The starting design was a nanobody modelled against a largely helical surface of a DUF6869 domain-containing protein from Xanthomonadaceae.

Target sequence: MDRWSSIGEWADAYIRVYDQDASLDETHPDYLAAYEFMVELVGPAAEECWDGILAVVERRPSEKVLGMLAAGPVEDLINHSGNEFIDRIEERSRRDPFFRQMLHGVWESGSREVWARVEAARGVNGNAA

Starting nanobody: QVQLQESGGGLVQPGGSLRLSCAASGRTISTDHASWFRQAPGKEREFVAVAFSTPDVTFYADSVQGRFTVSRDDAKNTVYLQMNSLKPEDTAVYYCAILHISESGRNYLYWGQGTQVTVSA

A model of the two together, with the target as the first chain:
Amino acid sequence: MDRWSSIGEWADAYIRVYDQDASLDETHPDYLAAYEFMVELVGPAAEECWDGILAVVERRPSEKVLGMLAAGPVEDLINHSGNEFIDRIEERSRRDPFFRQMLHGVWESGSREVWARVEAARGVNGNAA
Amino acid sequence: QVQLQESGGGLVQPGGSLRLSCAASGRTISTDHASWFRQAPGKEREFVAVAFSTPDVTFYADSVQGRFTVSRDDAKNTVYLQMNSLKPEDTAVYYCAILHISESGRNYLYWGQGTQVTVSA
């Protein structure tokens, strides 16, 4: 049985696990959701991974959650599927300053060409410089 | 270099039991999440069970809850999956996976080569 009925429920669980003020017991099912989000979605389910990233960002979570999202799922997506998603990364960055800010938490990843485009999309005055 | 070697697969009748092992080398896995996935012919790989690095924190897929038990022996750097009450639908290649999440949030994911489990009707 699917523990979550939507990508939004996965995003909520991810946020609860990594929230700055989180006090959940590690036996809570949200920890499984966050685990599956990081492991199961990234490789073979890249479209669901992308949708999950957007769902997290749209919820405007804390800087800690965004940093975890950037260094984990976003970086992994760029490494494994960067060519497929770079256009969407650029387009979302143009529309959403919050998404653009999140990209500054992403470590250099993907192909040289994809990474150059990520850097250009997020801007030169980020916190990674 | 990190390597994961699964063993213990085989042919078993419905209702039977098997115990899978995953021996890790190249890193100490005591601080890693250790899990089992499976892939049946023609299907996508699916989650089976995870033993978090925190002692006694485990999770299972609904389809195996109550029948399978994941465990770890950190002294032996090994992860186990005890499979009881096996059904034909449990037939799959079973993969061990190790996830390390760094302090910066980066994911380091390692996979084994898999071991075949066949439950004949």

Residues are numbered sequentially along each chain, not by an antibody scheme. The binder surrounded target Tyr35 with His33, Ser35, Val50, Phe52 and Leu99. Its CDR2 loop lay along the target from Glu26 to Leu32, while CDR3 reached target Met38, Val39, Gly72, Glu75 and Trp107. Binder framework residues Phe37, Phe47 and Trp111 completed the interface. All structures and binding outcomes described here were computed, and none was measured experimentally.

The first design carried Leu109Phe in CDR3, and predicted recognition of the target was intact. Leucine had rested against target Val39, and phenylalanine kept that contact while also reaching Met38. The extra contact brought no clear advantage, so the parent sequence, meaning the best design so far, stayed unchanged.

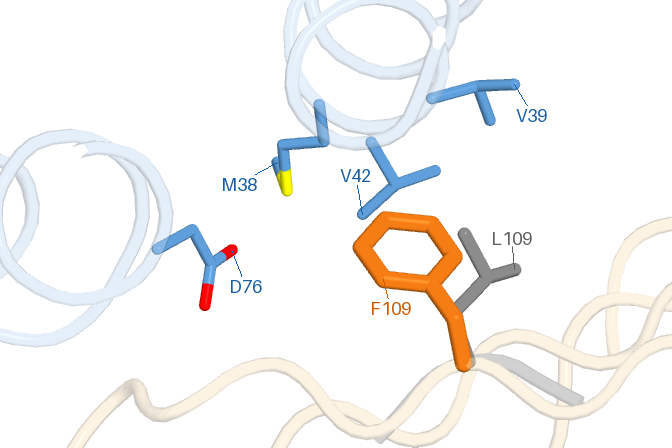
Leu109Phe, with the old side chain in gray, the new one in orange, and target Met38, Val39, Val42 and Asp76 in blue. Dashes in these pictures mark polar contacts in a single prediction; the text counts only contacts that most of the models share.

The Val57Asp variant, altered in CDR2, was expected to bind far less avidly than the parent sequence. Valine had lain against target Glu26, whereas the variant could not be placed reliably on the target. Setting one carboxylate beside another probably replaced a useful contact with repulsion. Valine was retained.

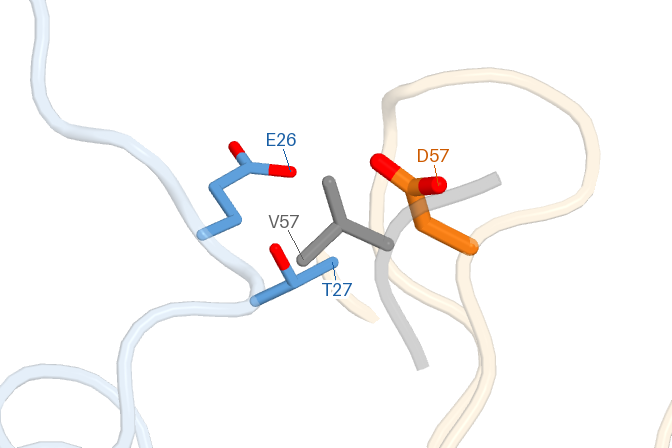
Val57Asp beside target Glu26 and Thr27.

For Ser35Gly, in CDR1, the prediction was that binding improved. Serine had touched target Tyr35 and formed a hydrogen bond with it. Glycine only grazed that tyrosine, but binder Phe37 now met it. Removing the side chain may have let the ring settle among the binder's hydrophobic residues, a gain that can outweigh a hydrogen bond. This design became the parent sequence.

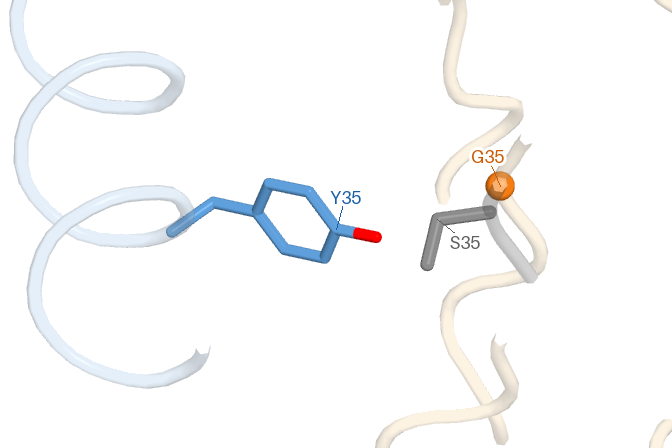
Ser35Gly in the binder, beside Tyr35 of the target.

Leu109Phe was then tried on the Gly35 background, where predicted recognition was far poorer. In place of leucine's contact with target Val39, the ring met Met38, Val39 and Asp76. It may have crowded the charged aspartate, although the contacts do not fully explain so large a loss. The mutation was discarded, having shown that tolerance in one background need not carry over to another.

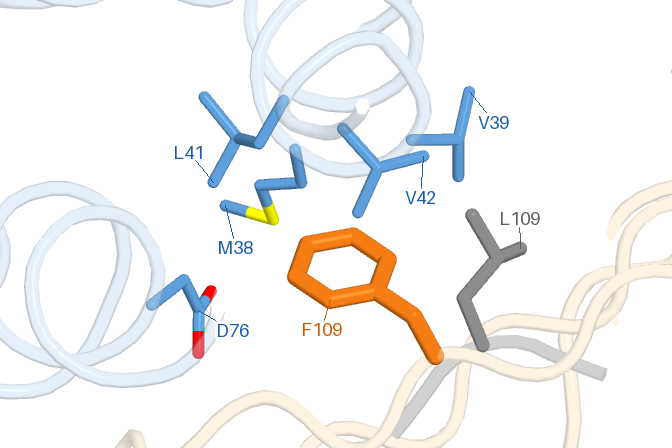
Leu109Phe among target Met38, Val39, Leu41, Val42 and Asp76.

The Gly35Glu variant was predicted to bind much less avidly than the parent sequence. Glycine had left room beside target Tyr35, and with glutamate no dependable binding arrangement emerged. A long, charged side chain presumably fitted poorly in this closely packed, hydrophobic site. Glycine stayed.

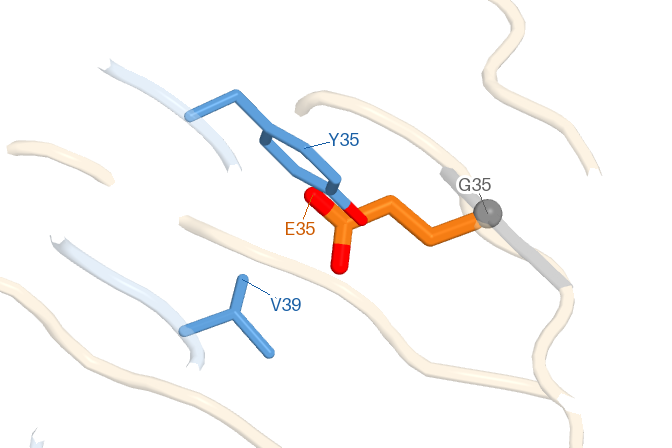
Gly35Glu laid onto the earlier design's pose, with target Tyr35 and Val39.

With Phe52Ala, in CDR2, computed binding worsened sharply. Phenylalanine had contacted target Tyr31 and Tyr35, and the alanine variant had no well-defined position on the target. A methyl group was probably too small to span the two tyrosines, and the mutation was dropped.

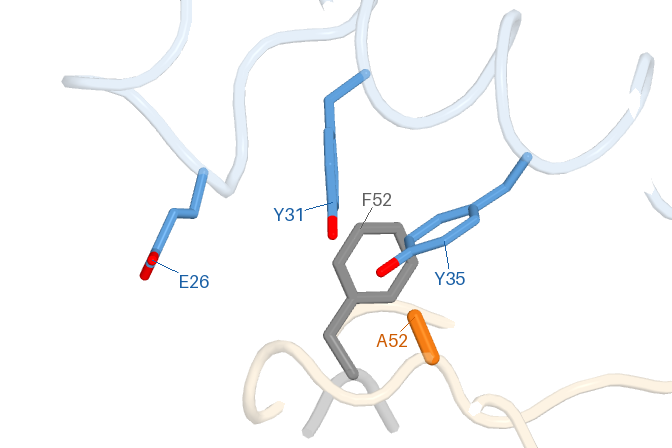
Phe52Ala near target Glu26, Tyr31 and Tyr35.

In the Thr54Ile variant, modelled recognition was much poorer. This CDR2 threonine had formed a hydrogen bond with target Glu26, and its replacement left the complex uncertain. Isoleucine shares threonine's branched shape but lacks its hydroxyl, which suggested that the polar group mattered, although added bulk may also have contributed. Threonine was kept.

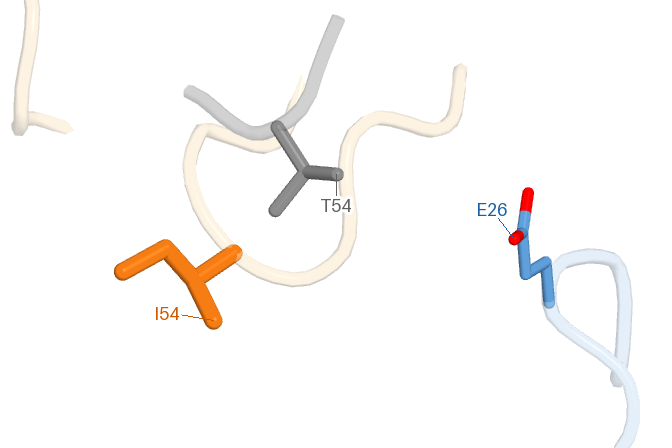
Thr54Ile beside target Glu26.

The Leu109Lys variant was expected to bind about as well as the parent sequence. Lysine exchanged the contact with target Val39 for a salt bridge to Asp76 and a hydrogen bond to the Met38 backbone. Nearby, binder Arg106 gained contact with target Ala71 and a hydrogen bond to the backbone of target Gly105, while binder Asn107 met target Gly72. These gains may only have repaid the lost hydrophobic contact and the cost of stripping water from a charge. The mutation was not carried forward.

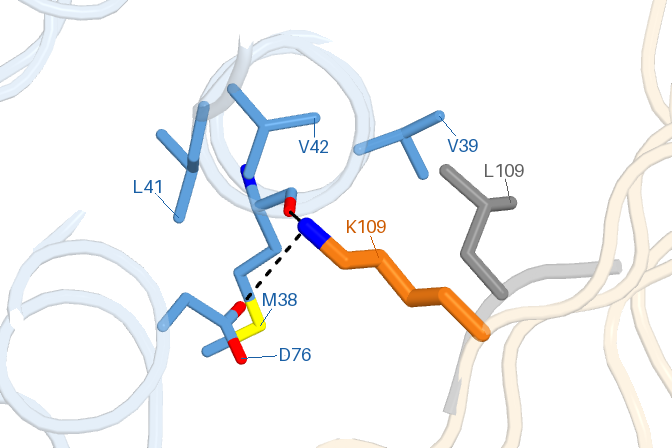
Leu109Lys among target Met38, Val39, Leu41, Val42 and Asp76.

For Phe52His, the predicted consequence was a large loss of binding. Phenylalanine's contacts with target Tyr31 and Tyr35 gave way to a complex that could not be modelled with confidence. Together with the alanine result, this implied a need for a large hydrophobic surface, which the smaller, more polar imidazole did not supply. Phenylalanine remained.

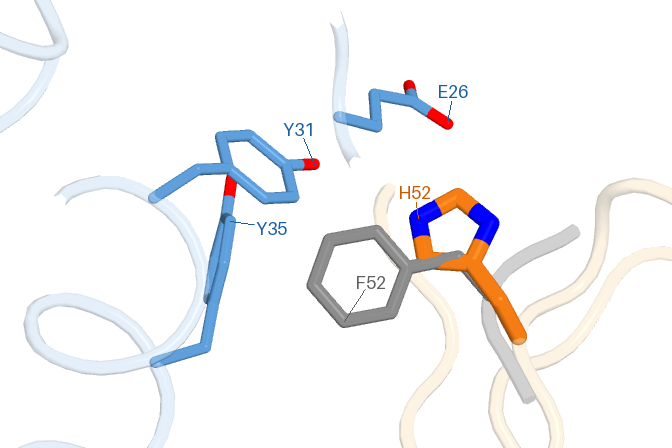
Phe52His near target Glu26, Tyr31 and Tyr35.

In the Asn107Leu variant, altered in CDR3, predicted recognition was better. In the parent sequence, asparagine had touched target Met38 and formed a hydrogen bond with Asp76. Leucine gave up that bond and nestled against target Met38, Val42, Gly72 and Pro73, while binder Arg106 gained contact with target Ala71. This mostly nonpolar patch apparently suited a hydrocarbon better than an amide. Ser35Gly/Asn107Leu became the parent sequence.

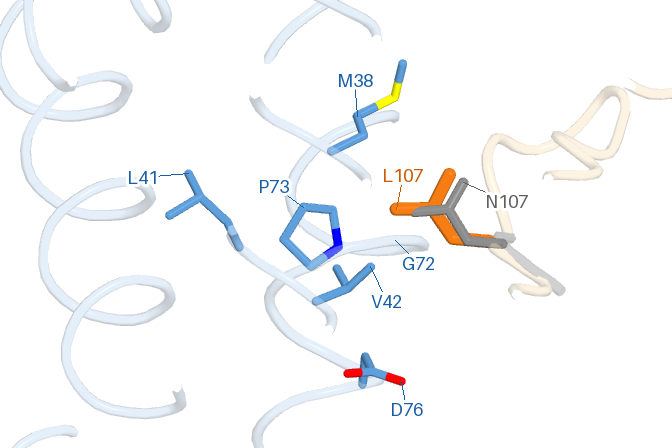
Asn107Leu among target Met38, Leu41, Val42, Gly72, Pro73 and Asp76.

The Leu107Val variant was expected to bind less avidly than this new parent sequence. Valine still touched target Met38 and Gly72 but lost Val42 and Pro73, probably because it was too short. Elsewhere, binder Phe59 lost contact with target His28, and binder Glu44 came near the like-charged target Glu48. Leucine was retained.

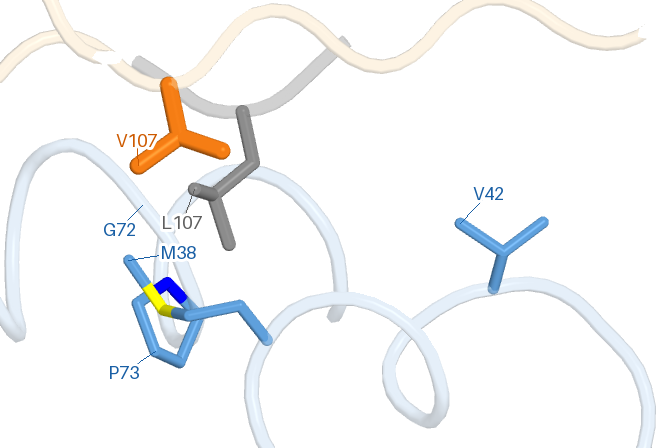
Leu107Val beside target Met38, Val42, Gly72 and Pro73.

With Leu107Tyr, predicted binding held. Like leucine, tyrosine covered target Met38, Val42, Gly72 and Pro73, although binder Phe59 again lost target His28. Reaching across the patch therefore seemed more important than the exact shape of the side chain. With no clear gain, the parent sequence stood.

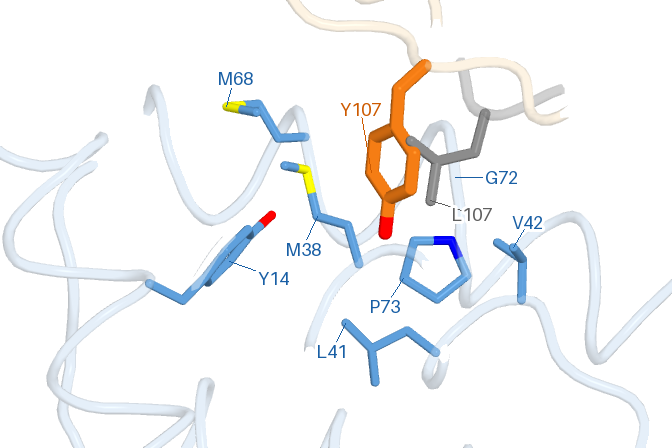
Leu107Tyr with target residues including Met38, Val42, Gly72 and Pro73.

In the Leu99Tyr variant, computed recognition was far poorer. This CDR3 leucine had sat against target Tyr35 and Met38, and no trustworthy placement was found with tyrosine. The site probably had little room for a rigid ring and its hydroxyl, and the mutation was rejected.

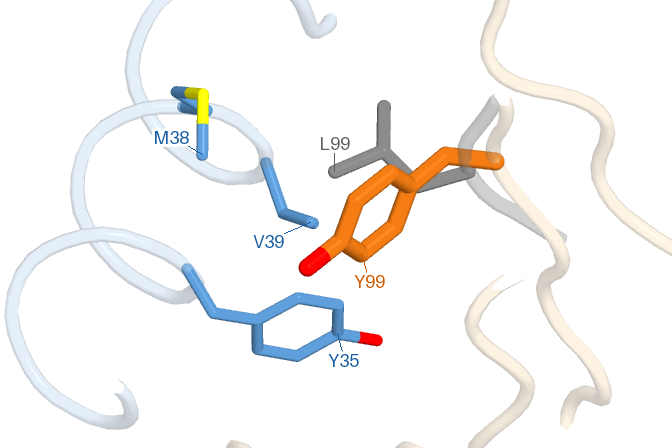
Leu99Tyr laid onto the earlier design's pose, with target Tyr35, Met38 and Val39.

The Phe59Trp variant, in CDR2, was predicted to bind far less avidly than the parent sequence. Phenylalanine had fitted against target Thr27, His28, Tyr31 and Leu32, whereas tryptophan left the binding geometry unresolved. The larger indole may have been unable to match this surface despite being aromatic. Phenylalanine was kept.

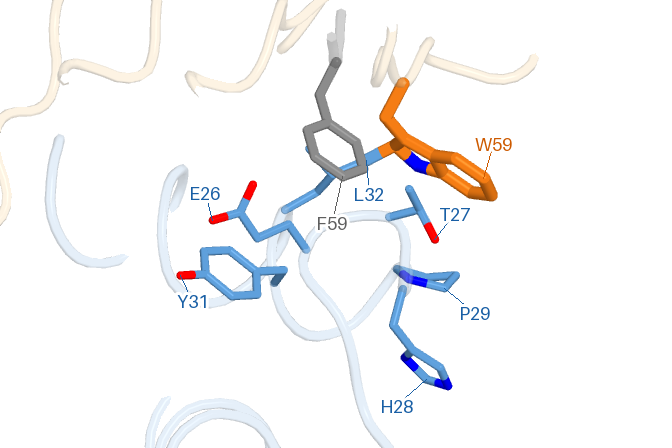
Phe59Trp with target residues including Thr27, His28, Tyr31 and Leu32.

For Leu109Pro, modelled binding worsened greatly. Leucine had contacted target Val39, and the proline variant found no convincing fit. Because lysine had given up the same contact without penalty, the likelier cause lay in the backbone: proline restricts its angles and removes an amide hydrogen, which could have distorted CDR3. The mutation was dropped.

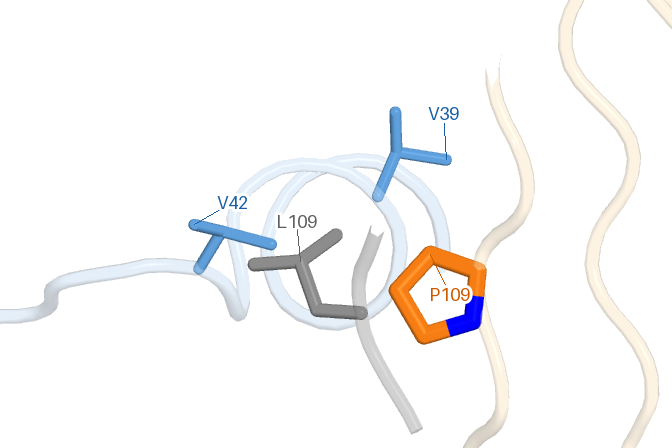
Leu109Pro beside target Val39 and Val42.

In the Ser104Arg variant, also in CDR3, predicted recognition was better. Serine had only brushed target Gly67, Met68 and Ala71. Arginine lay against target Ala71 and Trp107 and formed a salt bridge with Glu75, while binder Arg106 lost its close contact with Ala71. The long side chain probably suited this site by offering both packing surface and a complementary charge. The mutation joined the parent sequence.

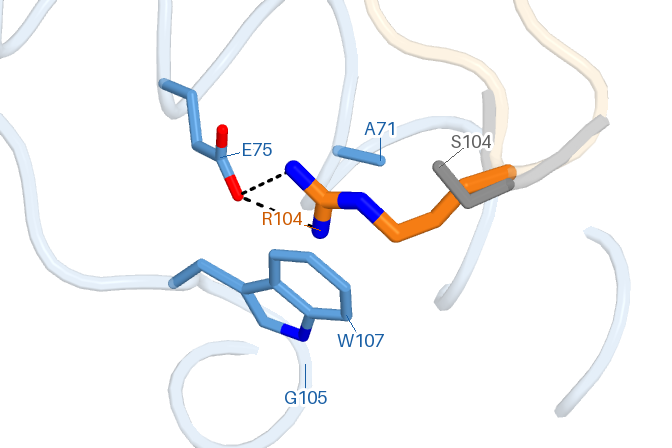
Ser104Arg among target Ala71, Glu75, Gly105 and Trp107.

The Phe59Lys variant was expected to bind much less avidly than the parent sequence. Lysine kept the contact with target Leu32 but lost Thr27, His28 and Tyr31. New hydrogen bonds to target Glu26, from binder Ser53 and the Thr54 backbone, apparently did not compensate. As with tryptophan, the result pointed to a site fitted to a phenyl ring, and phenylalanine stayed.

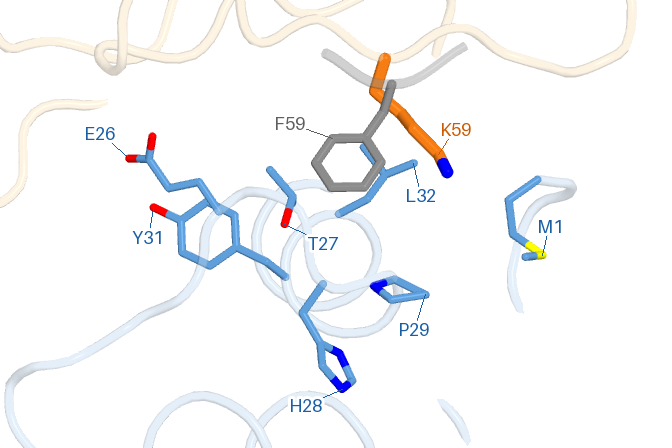
Phe59Lys with target residues including Glu26, Thr27, His28, Tyr31 and Leu32.

With Arg106Val, computed binding held. This CDR3 arginine had formed a salt bridge with target Glu75 in the starting design, but by now it only skimmed Ala71, Gly72, Glu75 and Asn79. Valine rested against target Ala71. The charge was probably dispensable because binder Arg104 was paired with target Glu75. The parent sequence was left unchanged.

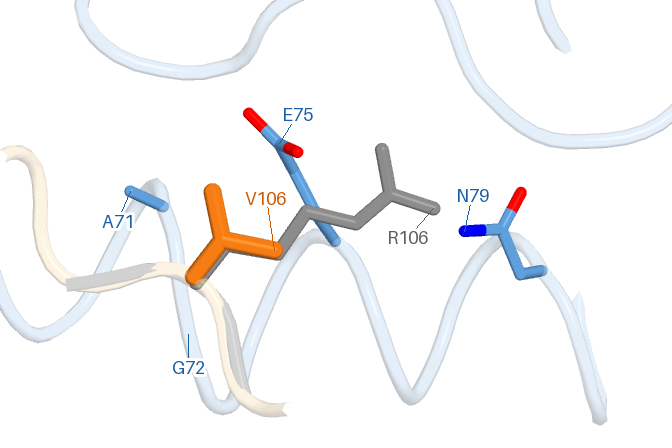
Arg106Val near target Ala71, Gly72, Glu75 and Asn79.

The best design overall was Ser35Gly/Ser104Arg/Asn107Leu. It was predicted to bind far better than the starting nanobody, and its interface was modelled with confidence.

Final sequence: QVQLQESGGGLVQPGGSLRLSCAASGRTISTDHAGWFRQAPGKEREFVAVAFSTPDVTFYADSVQGRFTVSRDDAKNTVYLQMNSLKPEDTAVYYCAILHISERGRLYLYWGQGTQVTVSA

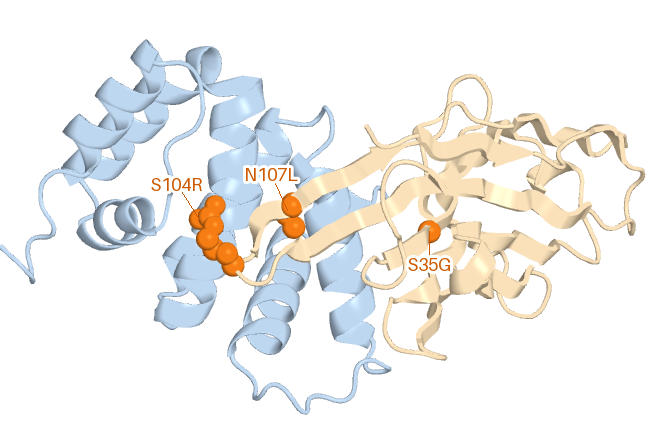
The whole final complex, with the target in pale blue, the binder in pale orange, and side chains that differ from the start as orange spheres.

The predictions favored a binder that enclosed target Tyr35 with His33, Phe37, Phe47, Val50, Phe52 and Leu99, with glycine at binder position 35 apparently making room. In CDR2 they favored phenylalanine at positions 52 and 59, along with a hydrogen-bonding Thr54 and an uncharged Val57 facing target Glu26. In CDR3 they favored arginine at 104, beside target Glu75 and Trp107, and leucine or tyrosine at 107, long enough to cover the nonpolar patch of target Met38, Val42, Gly72 and Pro73.

Binder position 106 accepted valine, and position 109 accepted lysine but tolerated phenylalanine only before Ser35Gly. The changes predicted to be worth avoiding in the binder were acidic residues at 35 or 57, smaller or more polar groups at 52, isoleucine at 54, larger rings or added bulk at 59 and 99, lysine at 59, a shortened side chain at 107, and proline at 109.